Biochemist: The target is the thiamine biosynthesis protein ThiS from Hyphomicrobiales: MHIHVNGKALDVAAATLAALLRELEYEDGAVATALNQIFVRKSDRGKTPLKEGDAVEILAPRQGG

The starting antibody Fv is: VH: EVQLVQSGAEVKKPGESLKISCKGSGYTSPHDVIGWVRQMPGKGLEWMGIIDVEYSLTRYSPSFQGQVTISADKSISTAYLQWSSLKASDTAMYYCAREEIESEDHDVLQYWGQGTLVTVSS VL: QSVLTQPPSVSGAPGQRVTISCTGSSSKIGADDDIHWYQQLPGTAPKLLIYGNNERLSGVPDRFSGSKSGTSASLAITGLQSEDEADYYCQSNIKSDSIYVFGGGTKLTVL

Modelled complex:
Amino acid sequence: MHIHVNGKALDVAAATLAALLRELEYEDGAVATALNQIFVRKSDRGKTPLKEGDAVEILAPRQGG
Amino acid sequence: EVQLVQSGAEVKKPGESLKISCKGSGYTSPHDVIGWVRQMPGKGLEWMGIIDVEYSLTRYSPSFQGQVTISADKSISTAYLQWSSLKASDTAMYYCAREEIESEDHDVLQYWGQGTLVTVSS
Amino acid sequence: QSVLTQPPSVSGAPGQRVTISCTGSSSKIGADDDIHWYQQLPGTAPKLLIYGNNERLSGVPDRFSGSKSGTSASLAITGLQSEDEADYYCQSNIKSDSIYVFGGGTKLTVL
Repeated sequence: MHIHVNGKALDVAAATLAALLRELEYEDGAVATALNQIFVRKSDRGKTPLKEGDAVEILAPRQGG
Repeated sequence: EVQLVQSGAEVKKPGESLKISCKGSGYTSPHDVIGWVRQMPGKGLEWMGIIDVEYSLTRYSPSFQGQVTISADKSISTAYLQWSSLKASDTAMYYCAREEIESEDHDVLQYWGQGTLVTVSS
Repeated sequence: QSVLTQPPSVSGAPGQRVTISCTGSSSKIGADDDIHWYQQLPGTAPKLLIYGNNERLSGVPDRFSGSKSGTSASLAITGLQSEDEADYYCQSNIKSDSIYVFGGGTKLTVL
């Protein structure tokens, strides 16, 4: 399945947004997510299907401090 | 210690624009998710949409998509609800609420602002 | 009509037990979707009482309890007091659409 993650094209096996975070090794509690510019809460990711050509944003707080 | 303080009551005429605010404080979580809820006079609660204040990511209820704009200014921990052209049917109490629970499992509206009464009449 | 259906009103005498039902549409709110409960006292903002079907928020009296069986949930109030007179709302999420849904609300009258 071909999608975009943070503007970069990827070929992924994941069928849901939750599975995508696991495939890309993100901590699901440490990020905010959107699908096609629509906010997806952590609790909704497991039931959020991905489609060919989807645009996913995965946003993390800045490290440092 | 979590507090949501909303802007004051508004009296408007149809066709006027309006932007009301919800300022948050006392948060312990890095993800600040604010929802907006409408309550028309004598009616129930209606969820309008949510925003992640840090990243300005939004999601609208289908009933409100295109009717209002939800926005935020993370530098002052403030969410906004905005109309470009008010209608008499927009007369209602508007609450902001923060998604937070004592456990990590549920999307609930634990902390509520005091409400902003918007009256639209000719 | 509503995805979450509540009776418009219930009543009880002081000291008695009342229940408020909340029934979800099987097409939108299933048996594995949680129900949460809010109290709205006259002239005030709503207040969360019960989350996750049966979890009381810290500081909520134990005479408030929640339960759920299938798509039907219930808020029970025992030892009814005059200050319990309020509007009560159930709430759930339609996870397939990532939206919040409130029930229509129930006015509780203490006789």

Structural biologist: Every effect we discuss rests on how a predicted interface is rated, so structures and outcomes alike are computed, not measured.

Biochemist: Numbering each chain sequentially, with H: for heavy, L: for light and no prefix for the target, what do H:Y55->L and H:T58->Y do together?

Structural biologist: The variant ranks far worse. In the parent sequence's CDR-H2, H:Y55 lies against A32 and L59 and hydrogen-bonds to the A60 backbone, while H:T58 pairs backbone to backbone with F39. The variant has no reliable placement, and neither mutation can be blamed alone.

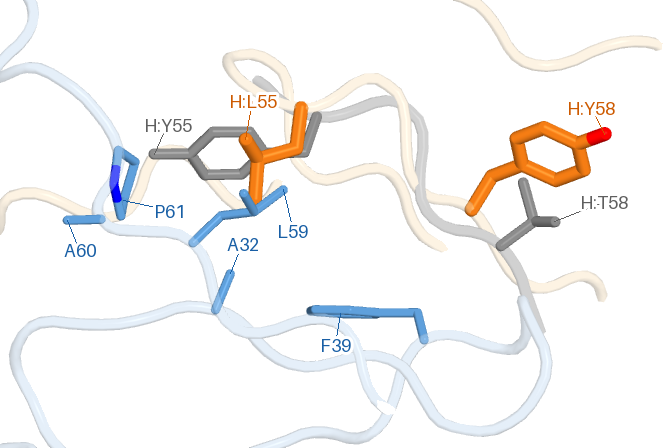
H:Y55->L and H:T58->Y near A32, F39 and L59, with old side chains gray, new ones orange and target residues blue. Here and below, any dashes link polar atoms that lie close in one sampled model; the discussion ignores those that don't recur across predictions.

Biochemist: What about H:E99->R in CDR-H3?

Structural biologist: Predicted affinity is far lower. The glutamate forms a salt bridge with R41. No dependable complex emerges with arginine, but it would presumably turn that attraction into repulsion.

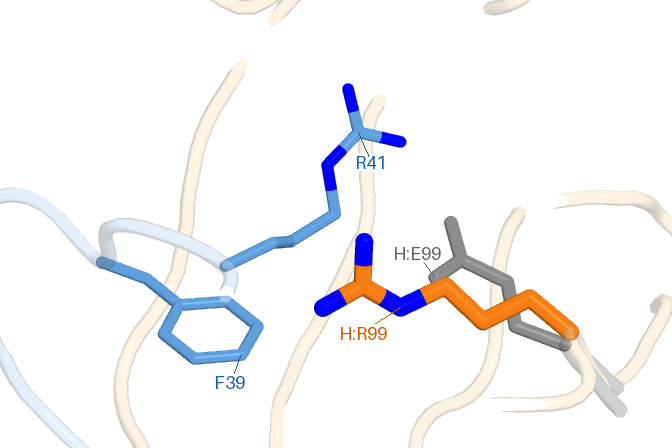
H:E99->R, overlaid on the parent's pose, beside F39 and R41.

Biochemist: And H:Y55->R alone?

Structural biologist: It ranks far worse, and its position on the target is uncertain. A flexible, charged side chain is probably a poor substitute for a ring covering the nonpolar strand residues A32 and L59.

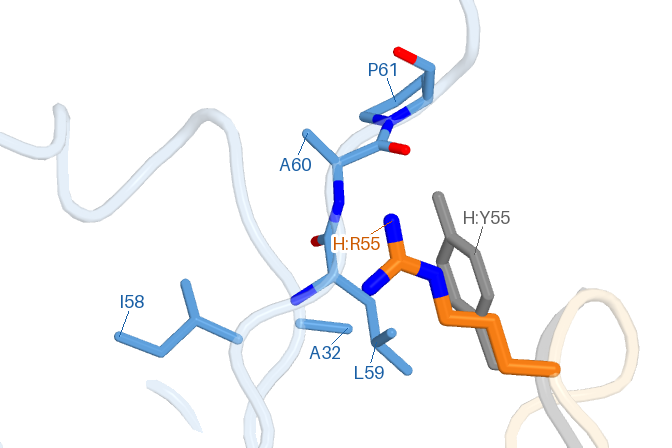
H:Y55->R, overlaid on the parent's pose, near A32, L59 and A60.

Biochemist: How does H:L57->D fare in CDR-H2?

Structural biologist: Much worse than the parent sequence. Leucine nestles against A34, F39 and L59. The new contacts are unresolved, but burying a carboxylate on this hydrophobic patch would likely be costly.

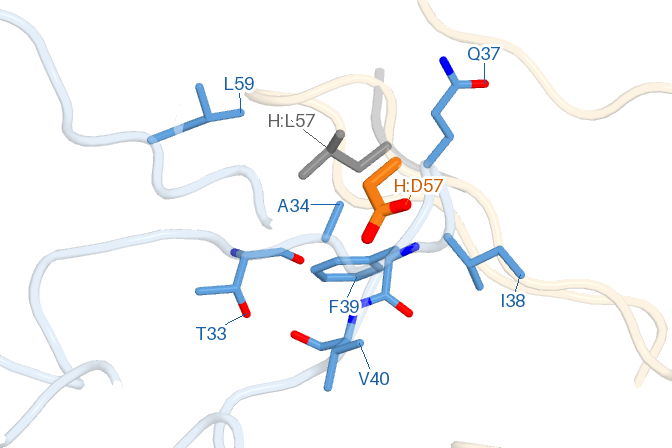
H:L57->D, overlaid on the parent's pose, near A34, F39 and L59.

Biochemist: What happens with H:I50->L plus H:Y55->F?

Structural biologist: That pair ranks worse. H:I50, in CDR-H2, touches F39 and R41, and leucine branches differently. Phenylalanine keeps the ring of H:Y55 but drops its hydroxyl. Either altered packing or a lost hydrogen bond could matter, and there is no trustworthy structure to decide between them.

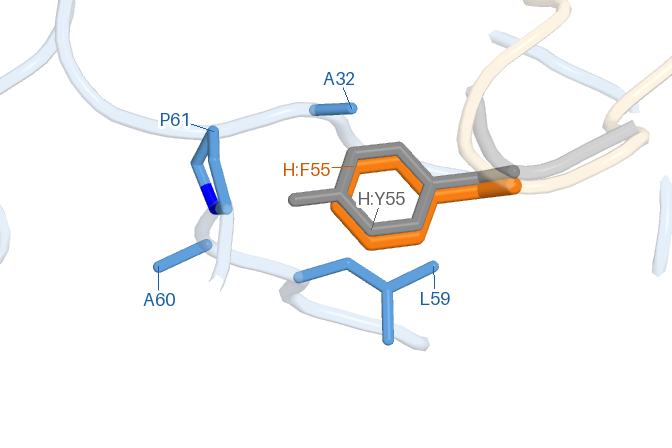
H:Y55->F beside A32, L59 and A60.

Biochemist: And H:L57->W with L:D32->L?

Structural biologist: Predicted affinity is much lower, with no settled binding geometry. Tryptophan may be too bulky for leucine's place by A34 and F39, while the CDR-L1 mutation removes the charge that pairs with K47. Their effects cannot be separated.

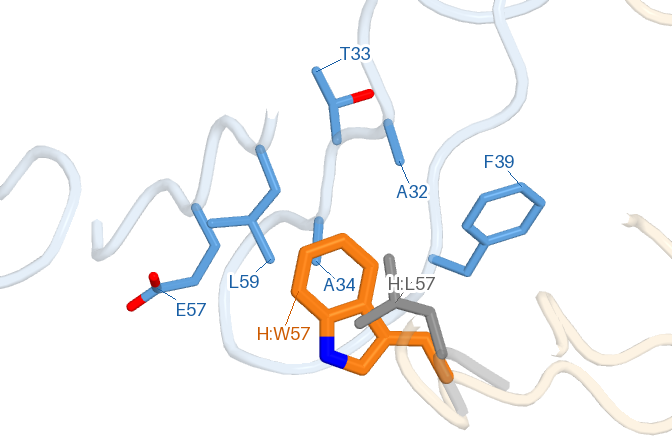
H:L57->W among A34, F39 and L59.

Biochemist: What does H:Y55->I with H:T58->Y give?

Structural biologist: A far worse ranking, and no convincing pose. Isoleucine may not replace the ring against A32 and L59. However, H:T58->Y accompanies both aliphatic substitutions and could itself disturb the backbone pairing with F39.

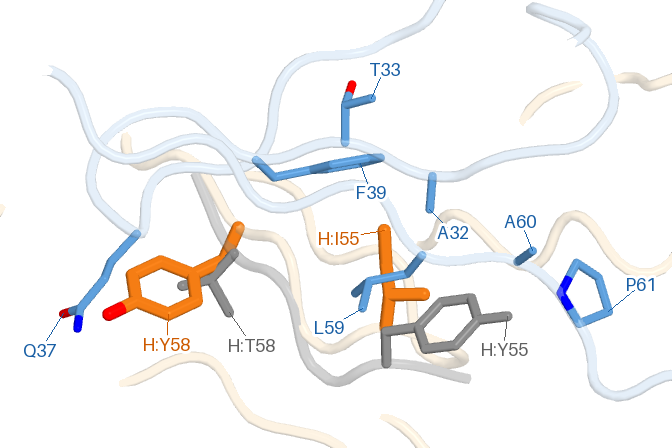
H:Y55->I and H:T58->Y, overlaid on the parent's pose, near A32, F39 and L59.

Biochemist: How about H:L57->Q and H:T58->F?

Structural biologist: This variant also ranks far worse. Glutamine brings a polar amide to a hydrophobic contact, and phenylalanine adds bulk where the backbone meets F39. Both explanations are tentative, since the complex is not reliably predicted.

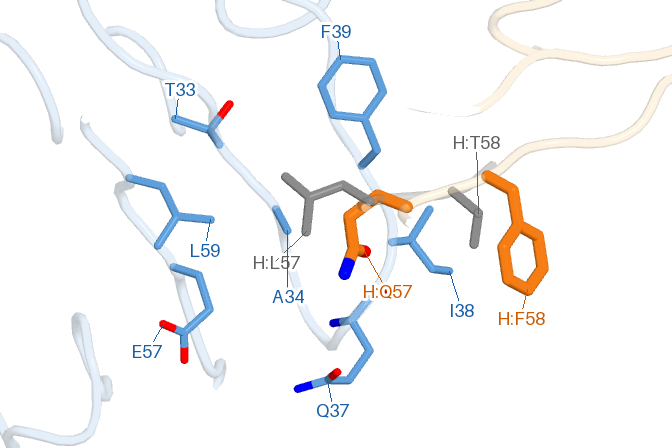
H:L57->Q and H:T58->F near A34, I38, F39 and L59.

Biochemist: What does L:Y100->T do in CDR-L3?

Structural biologist: Predicted affinity is far higher, and this becomes the parent sequence. Tyrosine both leans on R41 and hydrogen-bonds to it, whereas threonine keeps only a hydrogen bond. The L:I99 backbone now also bonds to R41, and H:R59 to the F39 backbone. The smaller side chain probably lets this target loop settle closer.

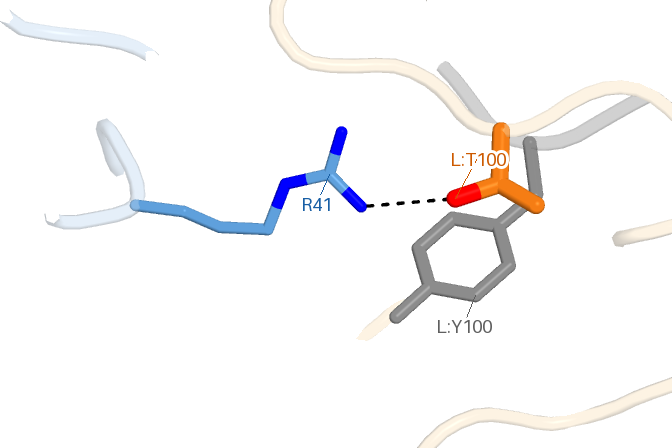
L:Y100->T beside R41.

Biochemist: And L:N93->D with L:S98->I, in the same CDR?

Structural biologist: Together they rank worse. Residue L:93 only grazes R41 either way. L:S98 hydrogen-bonds to D44 and the R41 backbone, while isoleucine merely rests against D44 and T48. The new bonds from H:R59 and L:I99 disappear too, suggesting that packing cannot replace this polar network.

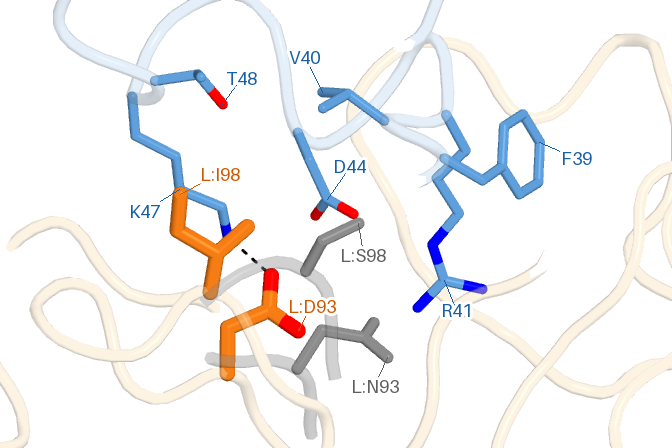
L:S98->I and L:N93->D near R41, D44 and T48.

Biochemist: What about H:I101->E with L:S98->N?

Structural biologist: The variant ranks better, so both are carried forward. Asparagine hydrogen-bonds to the backbones of F39 and R41 and contacts V40 and D44. Its amide, both donor and acceptor, seems suited to exposed loop backbone. Residue H:101, in CDR-H3, has no stable contact before or after, though it may still contribute. Elsewhere, H:H31 gains contact with A30 and H:R59 loses its bond to F39.

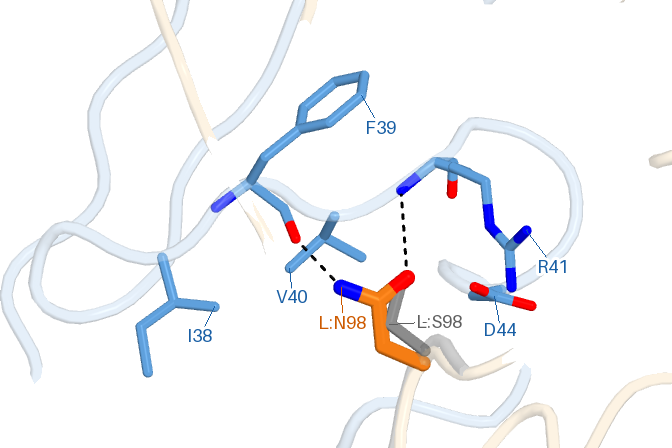
L:S98->N beside F39, V40, R41 and D44.

Biochemist: How do H:Y55->P and H:L57->Y compare?

Structural biologist: They rank far below the parent sequence, without a credible docked arrangement. Both residues covering L59 change at once. Proline removes the aromatic ring and may distort CDR-H2, while tyrosine may crowd A34 and F39.

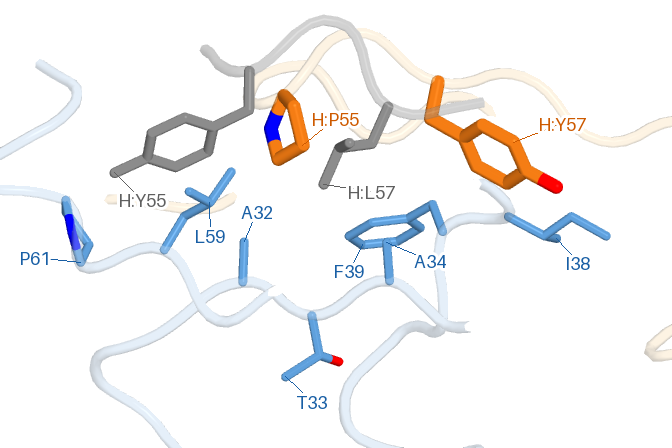
H:L57->Y and H:Y55->P near A32, A34, F39 and L59.

Biochemist: And H:I50->Q with H:E99->D?

Structural biologist: Predicted affinity falls sharply. Both original residues meet R41, and H:I50 also touches F39. Aspartate keeps the charge but may not reach R41, and glutamine makes a nonpolar contact polar. The pose is too uncertain to confirm either idea.

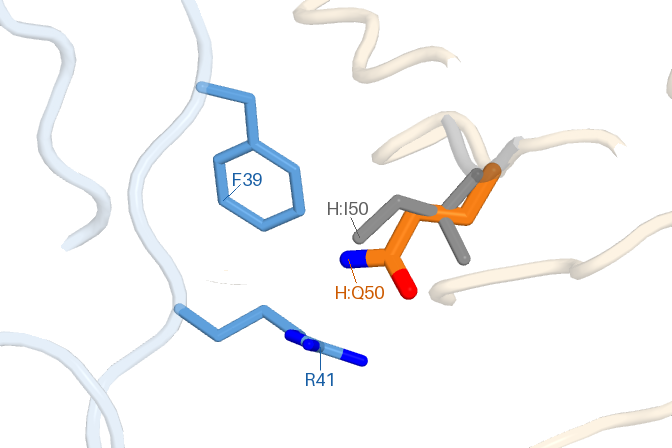
H:I50->Q, overlaid on the parent's pose, beside F39 and R41.

Biochemist: What comes of H:H106->I and L:K95->H?

Structural biologist: Predicted affinity is higher, and both join the parent sequence. In CDR-L3, lysine lies against D44 and K47. Histidine keeps those contacts, touches S43, and hydrogen-bonds to D44 and the S43 backbone. Residue H:106 makes no lasting contact in either form, but its CDR-H3 neighbors change partners. H:E101 gains a salt bridge with K42, while H:D107 gives up its packing and salt bridge with R41 and escapes the like charge of D44. Either mutation could be responsible for the gain.

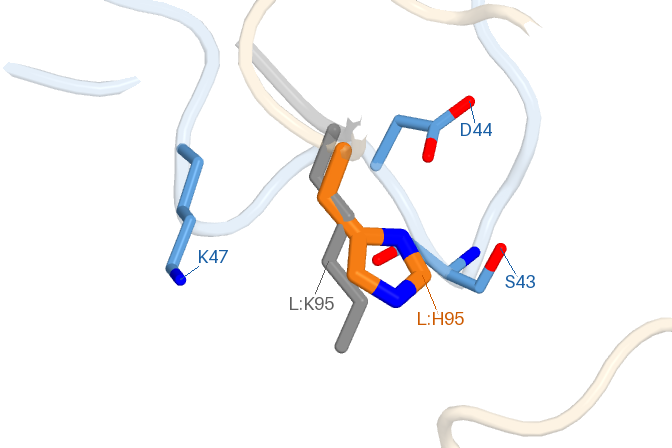
L:K95->H beside S43, D44 and K47.

Biochemist: What about L:I99->E in CDR-L3?

Structural biologist: It ranks worse. The backbone hydrogen bond to R41 survives, although H:H31, over in CDR-H1, loses one to the G29 backbone. The local contacts do not explain the drop.

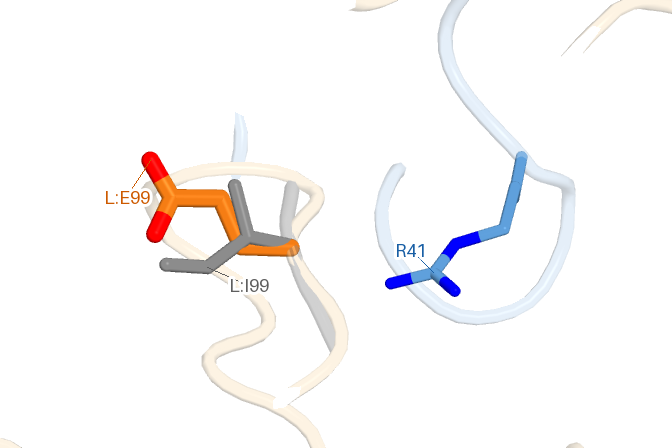
L:I99->E beside R41.

Biochemist: And H:V53->I with L:N98->S?

Structural biologist: Predicted affinity is lower. Serine bonds to D44 and the R41 backbone, in place of asparagine's bond to the F39 backbone. H:R59 regains its bond to F39, but H:D107 again sits near D44, probably unfavorably. Residue H:53, in CDR-H2, has no persistent contact either way. This fits a preference for asparagine at L:98 without isolating it.

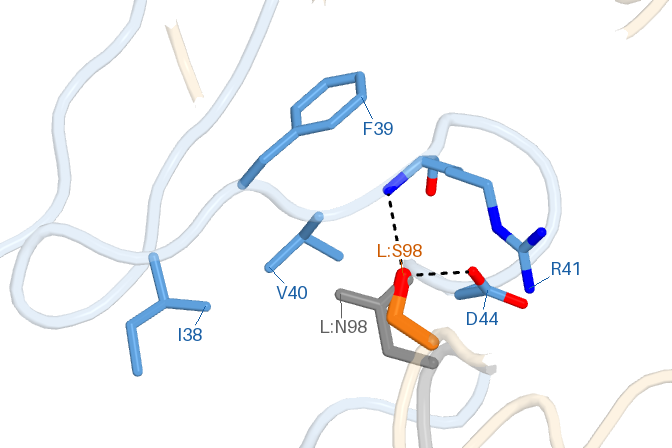
L:N98->S near F39, R41 and D44.

Biochemist: Which design ranks best overall?

Structural biologist: The one carrying H:I101->E, H:H106->I, L:K95->H, L:S98->N and L:Y100->T. It ranks far better than the start, and its interface is confidently predicted.

Its sequence is: VH: EVQLVQSGAEVKKPGESLKISCKGSGYTSPHDVIGWVRQMPGKGLEWMGIIDVEYSLTRYSPSFQGQVTISADKSISTAYLQWSSLKASDTAMYYCAREEEESEDIDVLQYWGQGTLVTVSS VL: QSVLTQPPSVSGAPGQRVTISCTGSSSKIGADDDIHWYQQLPGTAPKLLIYGNNERLSGVPDRFSGSKSGTSASLAITGLQSEDEADYYCQSNIHSDNITVFGGGTKLTVL

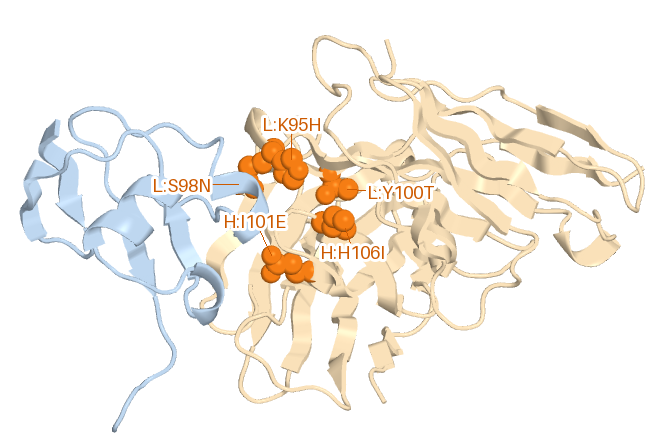
The whole final complex, with the target pale blue, the binder pale orange and side chains that differ from the start as orange spheres.

Biochemist: So what does this target want from a binder?

Structural biologist: The predictions favor a hydrophobic cover over A32, A34, F39 and L59, built from tyrosine at H:55, leucine at H:57 and isoleucine at H:50, with H:T58 pairing against the F39 backbone. Around R41, they favor glutamate at H:99 and the small, polar threonine at L:100, the only gain traced to a single mutation. Asparagine at L:98 and histidine at L:95 supply hydrogen bonds to the target's loop and adjoining helix, and glutamate at H:101 pairs with K42, though the support for each comes from paired mutations.

They disfavor arginine at H:55 or H:99 and acidic replacements at H:57 or L:99. With less certainty, they also argue against aromatic bulk at H:57 or H:58, losing the tyrosine ring at H:55, and a nonpolar side chain at L:98.